# Tuning a minibinder against a Vibrio CENP-V/GFA domain protein

The surface this binder covered on its target, a CENP-V/GFA domain-containing protein from Vibrio, ran from a short helix, across exposed strands and a loop bearing lysine and tyrosine, to a cysteine-rich patch. The 70-residue binder, two helices joined by a long loop, met it mainly with the first helix and the loop.

Target sequence: MVLGSCNCKAVQFRVTGDFKRIVNCHCKLCRKMNGAALSTYVAVLKTDFKLITGDLCFFDVTENARKHFCGKCGTPIFNSNPKYAGLNILHLGSLDMESLVDIKPDANIYAESKVSWLDSLSGLPTFEKAMG

Starting binder: NEELRELLEEAERREVEALREAFARARAAGRRPSVPAPSGDFSFEGFSPEDAAVLSRLAEIIEELRRRLQ

In silico complex, binder last:
């Protein structure tokens, strides 16, 4: 069992069972819609996902992509696709921190759109806190 | 109508169970099946041919039932 929440904690949820896939998506739509160089998604069966507290807002990004998010703080929780109605595609960042140590992406998808500097991150100056 | 809604609910239950079994079989076979991304095309690549056929047909049935319920 894995727990997750939005930043303001108004939305809380749990996931039971195993994760079906964990992928990094490099597509341009996800980059724009999520404001990030890549998006890490965790695919779970819809029936393994359960809201504990709160309600989600949604926005139809395309006819095949509905973004679900906390209406109070905007934290994205999962995407749904009517042609894969049995899956919820969770944003990795909505899972509680203890769960993240056991989660590794197993593929990069839409890598044709990957931002090239992602290959060079380990060569950047690194600060444990804000830079000083 | 009620009959279409009941058919849709049944198809959706079958889809979840088919997905559960398809992922279990793919894992046992060492395969890495595709999952949908918001930008685009979907596919059932990485599932067995039999599972891909079942999932594809369920997706078509669900899409048609939803269209008729609009």
């Amino acid at each position: 069992m894995v727990l997750g929440s939005c930043n303001c904690k108004a939305v809380q949820f749990r996931v039971t069972g195993d994760f079906k896939r964990i992928v990094n998506c490099h597509c341009k739509l996800c980059r724009k819609m999520n404001g990030a160089a890549l998006s890490t998604y965790v695919a779970v069966l819809k029936t393994d996902f359960k809201l504990i507290t709160g309600d989600l807002c949604f926005f139809d990004v395309t006819e095949n992509a509905r973004k679900h998010f906390c209406g109070k703080c905007g934290t994205p929780i999962f995407n749904s696709n009517p042609k894969y109605a049995g899956l919820n595609i969770l944003h990795l960042g909505s899972l509680d921190m203890e769960s993240l140590v056991d989660i590794k992406p197993d593929a990069n998808i839409y890598a044709e759109s990957k931002v090239s500097w992602l290959d060079s991150l380990s060569g950047l100056p690194t600060f444990e806190k804000a830079m000083g | 109508n009620e009959e279409l809604r009941e058919l849709l609910e049944e198809a959706e239950r079958r889809e979840v169970e088919a997905l559960r079994e398809a992922f279990a079989r793919a894992r046992a076979a060492g395969r890495r099946p595709s999952v949908p991304a918001p930008s685009g095309d979907f596919s059932f690549e990485g599932f067995s041919p039999e599972d891909a056929a079942v999932l594809s047909r369920l997706a078509e049935i669900i899409e048609e039932l939803r269209r008729r319920l609009q």

All structures and mutation effects here were computed, not measured. Each mutant was built on and compared with the baseline, meaning the best design so far.

## 1. L19Y/P38I

Binder L19, in the first helix, rested on target G86 and L87, while loop residue P38 sat against target L29, C30 and Y41. The pair was predicted to disfavor binding. No reliable pose emerged, so crowding by the larger side chains was only a guess.

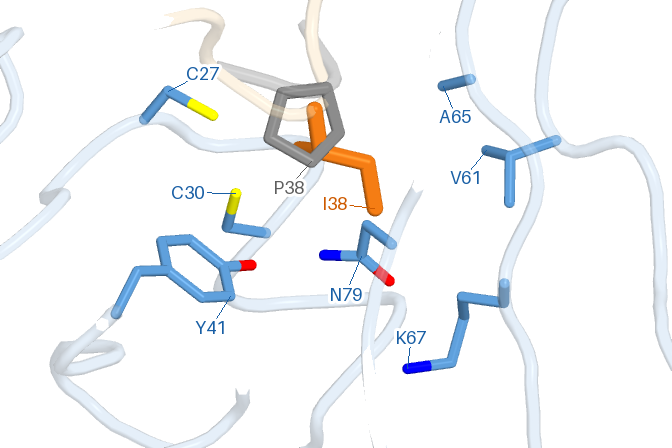
P38I near target C30 and Y41, with the old side chain gray, the new one orange and target residues blue. Only one of the repeated predictions is pictured each time, with dashes for its possible hydrogen bonds; a bond that most other predictions lack is treated as absent in the text.

## 2. R20T/S39E/A59D

In the first helix, R20 touched target L45, hydrogen-bonded to T47 and paired with D48. Loop residue S39 met target C27 and L29, and second-helix A59 grazed target K83. The model suggested lower affinity than before. It could not place the binder with confidence, perhaps because threonine lacks arginine's reach and charge.

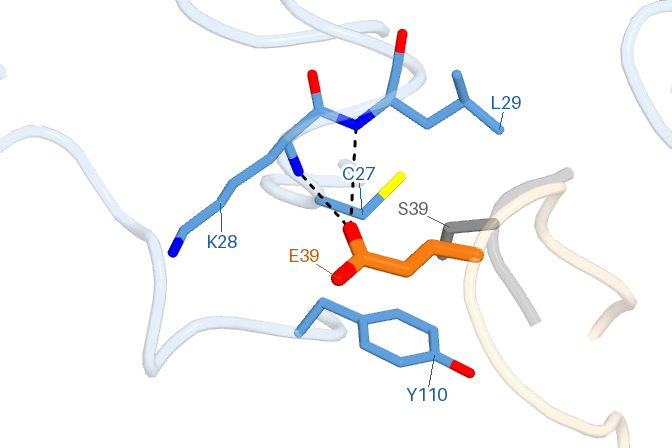
S39E beside target C27, K28 and L29.

## 3. E15M/D41E

First-helix E15 hydrogen-bonded to the backbone of target G86, and the backbone of loop residue D41 bonded to target Y110. The predicted effect on affinity was beneficial, making this the baseline. Both new residues only brushed the target, while binder E63 gained a salt bridge to target K83, so the benefit may have been indirect.

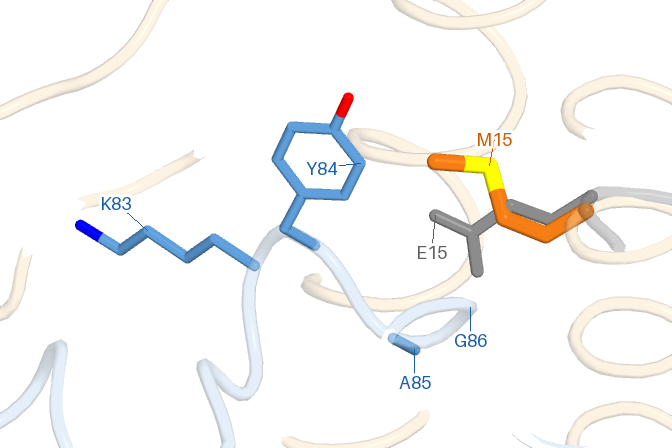
E15M beside target Y84, A85 and G86.

## 4. R20L/P33D

R20 had engaged target L45, T47 and D48, and the backbone of loop residue P33 bonded to target R21. Against the baseline, this mutant lost heavily on predicted affinity. Its placement was uncertain, but leucine cannot make arginine's polar contacts, and removing proline may have loosened the loop.

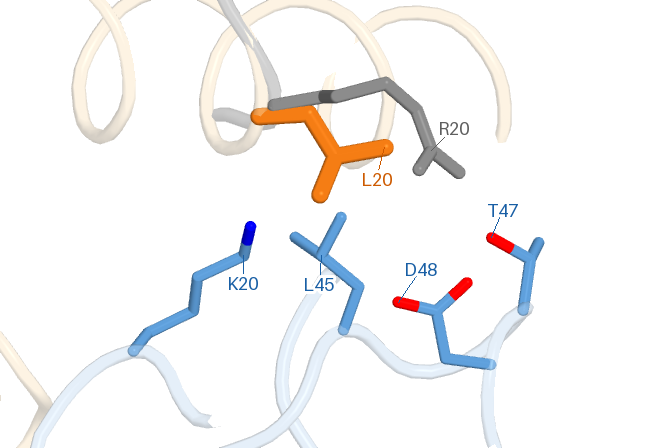
R20L, overlaid on the earlier pose, near target L45, T47 and D48.

## 5. E12F/S39M

First-helix E12 skimmed target K46 and A85, and S39 lay against target C27 and L29. These mutations were predicted to strongly disfavor binding. There was no dependable structure to show which of the two hydrophobic replacements caused the trouble.

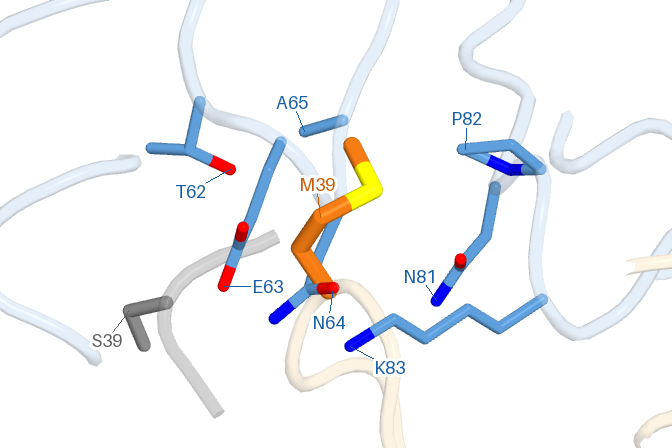
S39M, overlaid on the earlier pose, with target N64, A65 and N81.

## 6. V16E/R32L/A37S

First-helix V16 touched target T47 and G86. In the loop, R32 hydrogen-bonded to target R21 and D106, and A37 met target Y110. The model left affinity about where it was, so the baseline stayed. E16 bonded to the side chain and backbone of target T47, L32 leaned on target R21, and S37 kept alanine's contact. Losing R32's bonds and R20's salt bridge may have offset the gains.

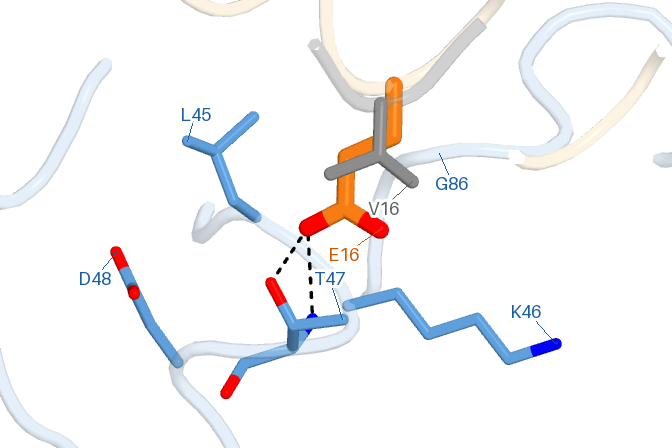
V16E beside target L45, K46 and T47.

## 7. P33Q/G40K/E63L

P33 bonded through its backbone to target R21, loop residue G40 grazed target N64 and Y110, and second-helix E63 paired with target K83. The expected effect on affinity was severely detrimental. No trustworthy pose resulted; altered loop geometry and removal of the acid were both plausible causes.

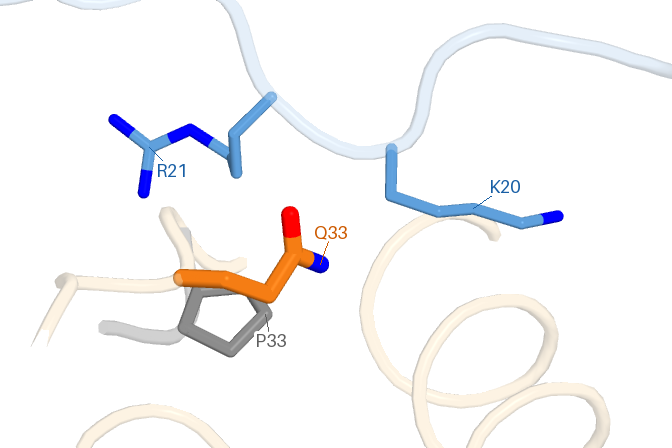
P33Q, overlaid on the earlier pose, near target K20 and R21.

## 8. V16E/S39L/F42D

V16 contacted target T47 and G86, S39 target C27 and L29, and loop residue F42 target K83 and Y84. The mutant lost to the baseline on predicted affinity. E16 now paired with target K46 instead of bonding to T47, L39 touched target L29, and D42 hardly reached target Y84. Binder R20 lost its polar contacts and L19 left target L87, suggesting a shifted helix.

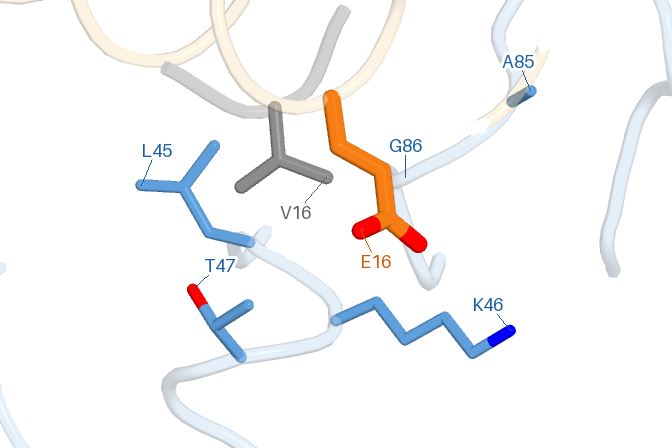
V16E with target K46, T47 and G86.

## 9. P33W/S39V/G40F

In the loop, P33 bonded to target R21, S39 met target C27 and L29, and G40 skimmed target N64 and Y110. The trio was predicted to disfavor binding. F40 reached target C30 and A65 and V39 touched target L29, but W33 lost the backbone bond and binder P36 left target Y84. The added bulk probably displaced the loop.

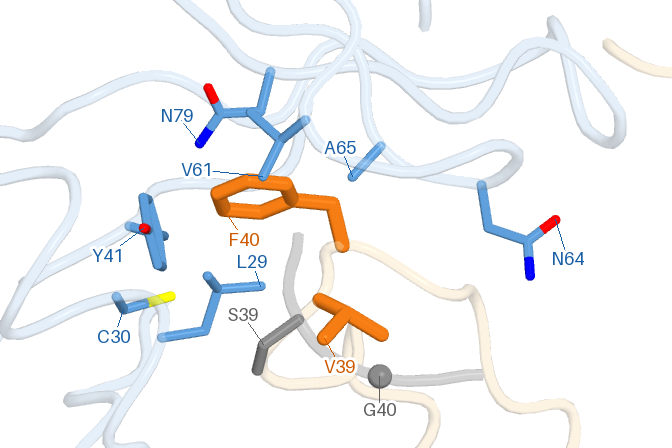
G40F and S39V near target L29, C30 and A65, with the old binder overlaid on the new pose.

## 10. A37S/S39G

A37 rested on target Y110, and S39 on target C27 and L29. The model suggested higher affinity, and both mutations joined the baseline. S37 and G39 touched the cysteine-rich patch only lightly, but binder P38 gained target N79 and the E41 backbone bonded to target Y110, although E63 lost its salt bridge. Glycine's small size and backbone freedom may have let its neighbors settle.

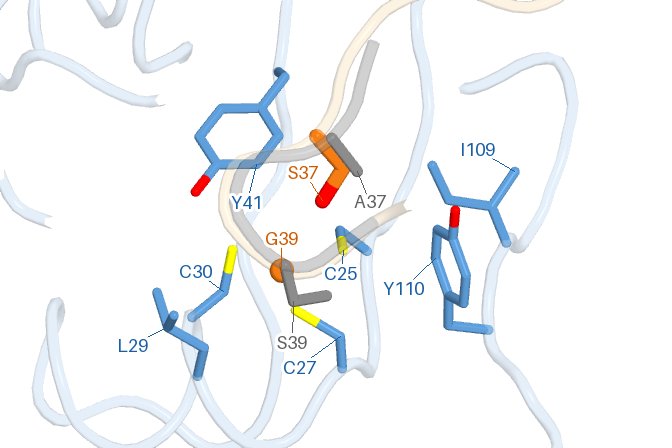
A37S and S39G near target C27, L29, C30 and Y110.

## 11. R20F/R32N/E63D

R20 now lay on target L45, R32 bonded to target R21 and paired with D106, and E63 touched target K83. Predicted affinity suffered badly. The binder had no credible placement, leaving the blame unassigned among the three mutations.

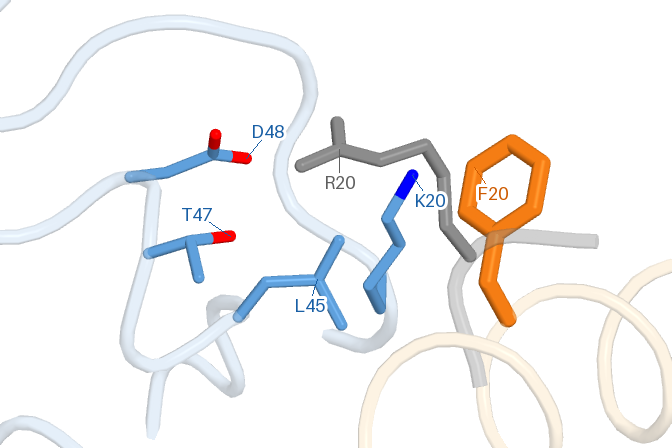
R20F near target L45, T47 and D48.

## 12. V16E/R32L/F42D

V16 touched target T47 and G86, and F42 target K83. R32 paired with target D106 and bonded to target R21, but also sat near that arginine's positive charge. This mutant won on predicted affinity and became the baseline.

E16 hydrogen-bonded to the side chain and backbone of target T47, L32 lay against target R21 without repulsion, and D42 bonded to target N81 and formed a salt bridge with K83. All three had appeared in mutants that brought no gain, so context evidently mattered. The design differed from mutant 6 only by S39G and F42D, and the glycine may have helped the aspartate reach its partners.

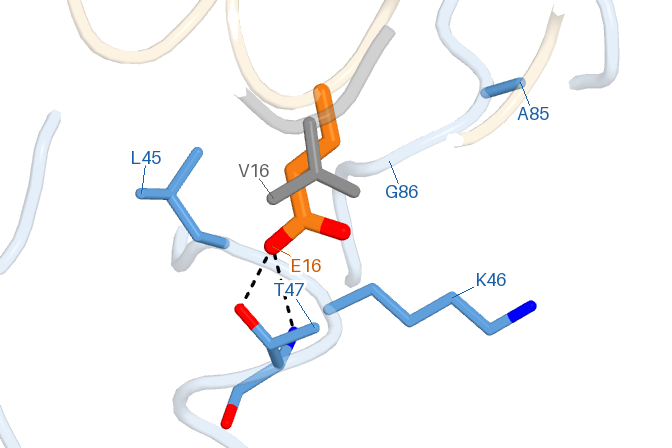
V16E among target L45, K46, T47 and G86.

## 13. F23T/S34R

First-helix F23 nestled against target K20 and L87, and loop residue S34 hydrogen-bonded to target Y84. The pair was predicted to disfavor binding sharply. The pose was unresolved, but threonine offers far less nonpolar surface than phenylalanine, and the new arginine may have been repelled by target R21.

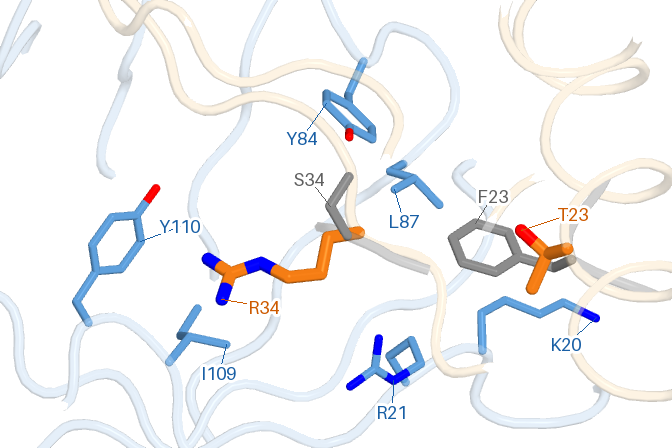
F23T and S34R, overlaid on the earlier pose, near target K20, R21, Y84 and L87.

## 14. E16D/F47W

E16 bonded to target T47 amid L45, K46 and G86, while the binder's loop residue F47 grazed target Y84. Modelled affinity stayed about level, and the baseline was kept. D16 retained a bond to target T47, though not to its backbone, and W47 remained peripheral. A restored salt bridge from R20 to target D48 may have compensated for the shorter acid.

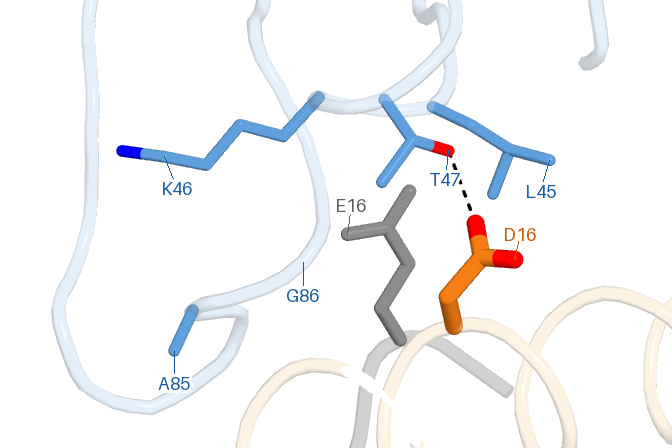
E16D beside target K46 and T47.

## 15. M15Y/E16P/F44Y

M15 touched target A85, E16 bonded to target T47, and loop residue F44 rested on target Y84. The computed effect on affinity was strongly detrimental. Both tyrosines bonded to the backbone of target K83, but P16 made no hydrogen bond to target T47. Proline also disrupts helices, making it the likeliest culprit.

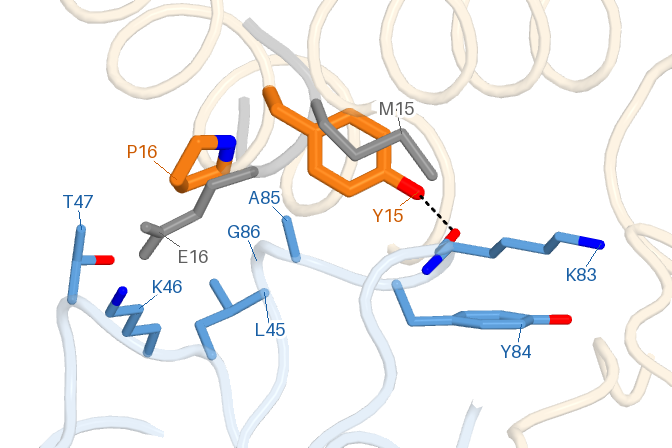
E16P and M15Y near target T47, K83 and Y84.

## 16. R20L/R27V/G40Y

R20 lay on target L45, first-helix R27 paired with target D18, and G40 brushed target Y110. The mutant lost by a wide margin on predicted affinity. No convincing complex formed in the model; valine cannot keep the salt bridge, and tyrosine may have crowded the loop.

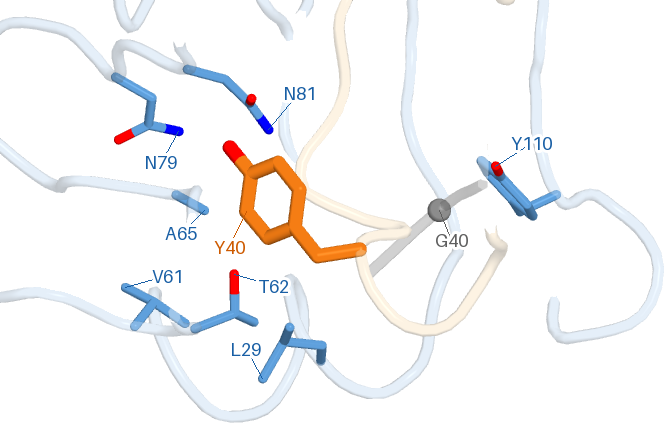
G40Y near target L29, A65 and Y110.

## 17. L19R/P38L/E63K

L19 contacted target Y84 and G86, P38 fitted against target C30, Y41 and A65, and E63 skimmed target K83. The mutations were predicted to greatly disfavor binding. The pose was unreliable, but new positive charges near target K83 and the loss of proline's ring were reasonable suspects.

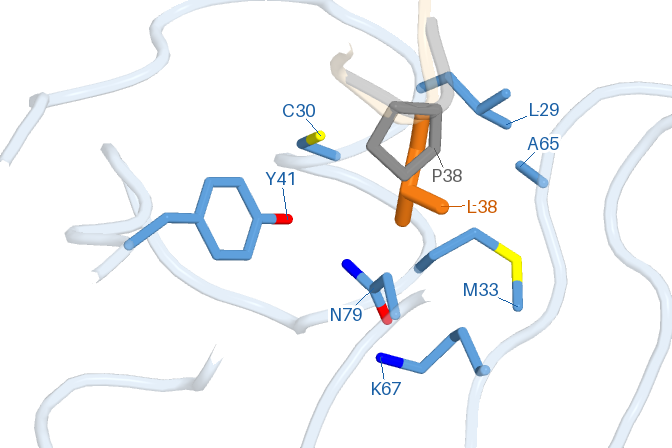
P38L near target C30, Y41 and A65.

## 18. E16N/S37D

E16 hydrogen-bonded to target T47, and S37 sat on target Y110. The model suggested much lower affinity. N16 touched target T47 and G86 without those bonds, while D37 stayed on target Y110. Either the missing bonds or the cost of partly burying an acid could have been responsible.

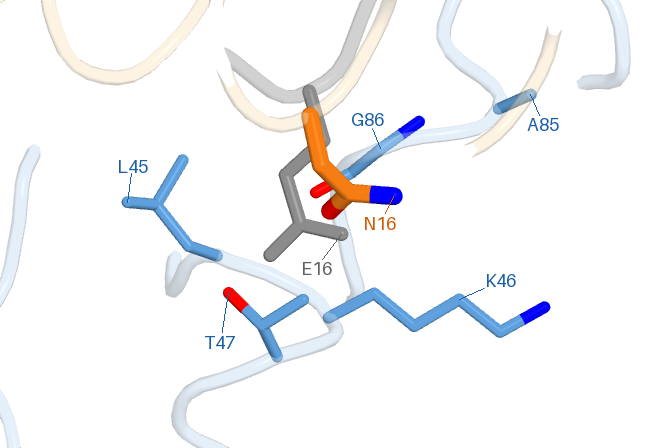
E16N beside target T47 and G86.

## The best design and what this target favored

Mutant 12 was the best overall, carrying E15M/V16E/R32L/A37S/S39G/D41E/F42D. Its predicted binding was far better than the starting design's, and its interface was modelled with confidence.

Final binder: NEELRELLEEAERRMEEALREAFARARAAGRLPSVPSPGGEDSFEGFSPEDAAVLSRLAEIIEELRRRLQ

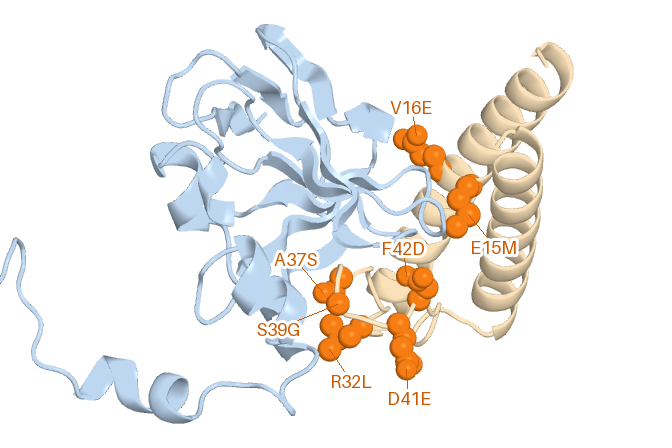
The final complex, with the target pale blue, the binder pale orange and side chains that differ from the start as orange spheres.

Because mutations always came in groups, preferences at single positions remained inferences. On the binder's first helix, the predictions favored an acid at 16 bonding to target T47, nonpolar L19 and F23 against the target's Y84 to L87 stretch, R20 on target L45, and R27 opposite target D18.

In the binder loop, they favored leucine at 32 beside target R21, prolines at 33 and 38, small residues at 37, 39 and 40, and, with G39 present, aspartate at 42 facing target N81 and K83. Binder V35 and P36 also supplied nonpolar contacts but were never varied.

The predictions argued against proline at 16 and bulky side chains at 39 or 40, and every mutant that replaced L19, R20, P33, P38 or E63 fared worse. Overall, they favored a compact loop and well-placed polar groups over added hydrophobic bulk.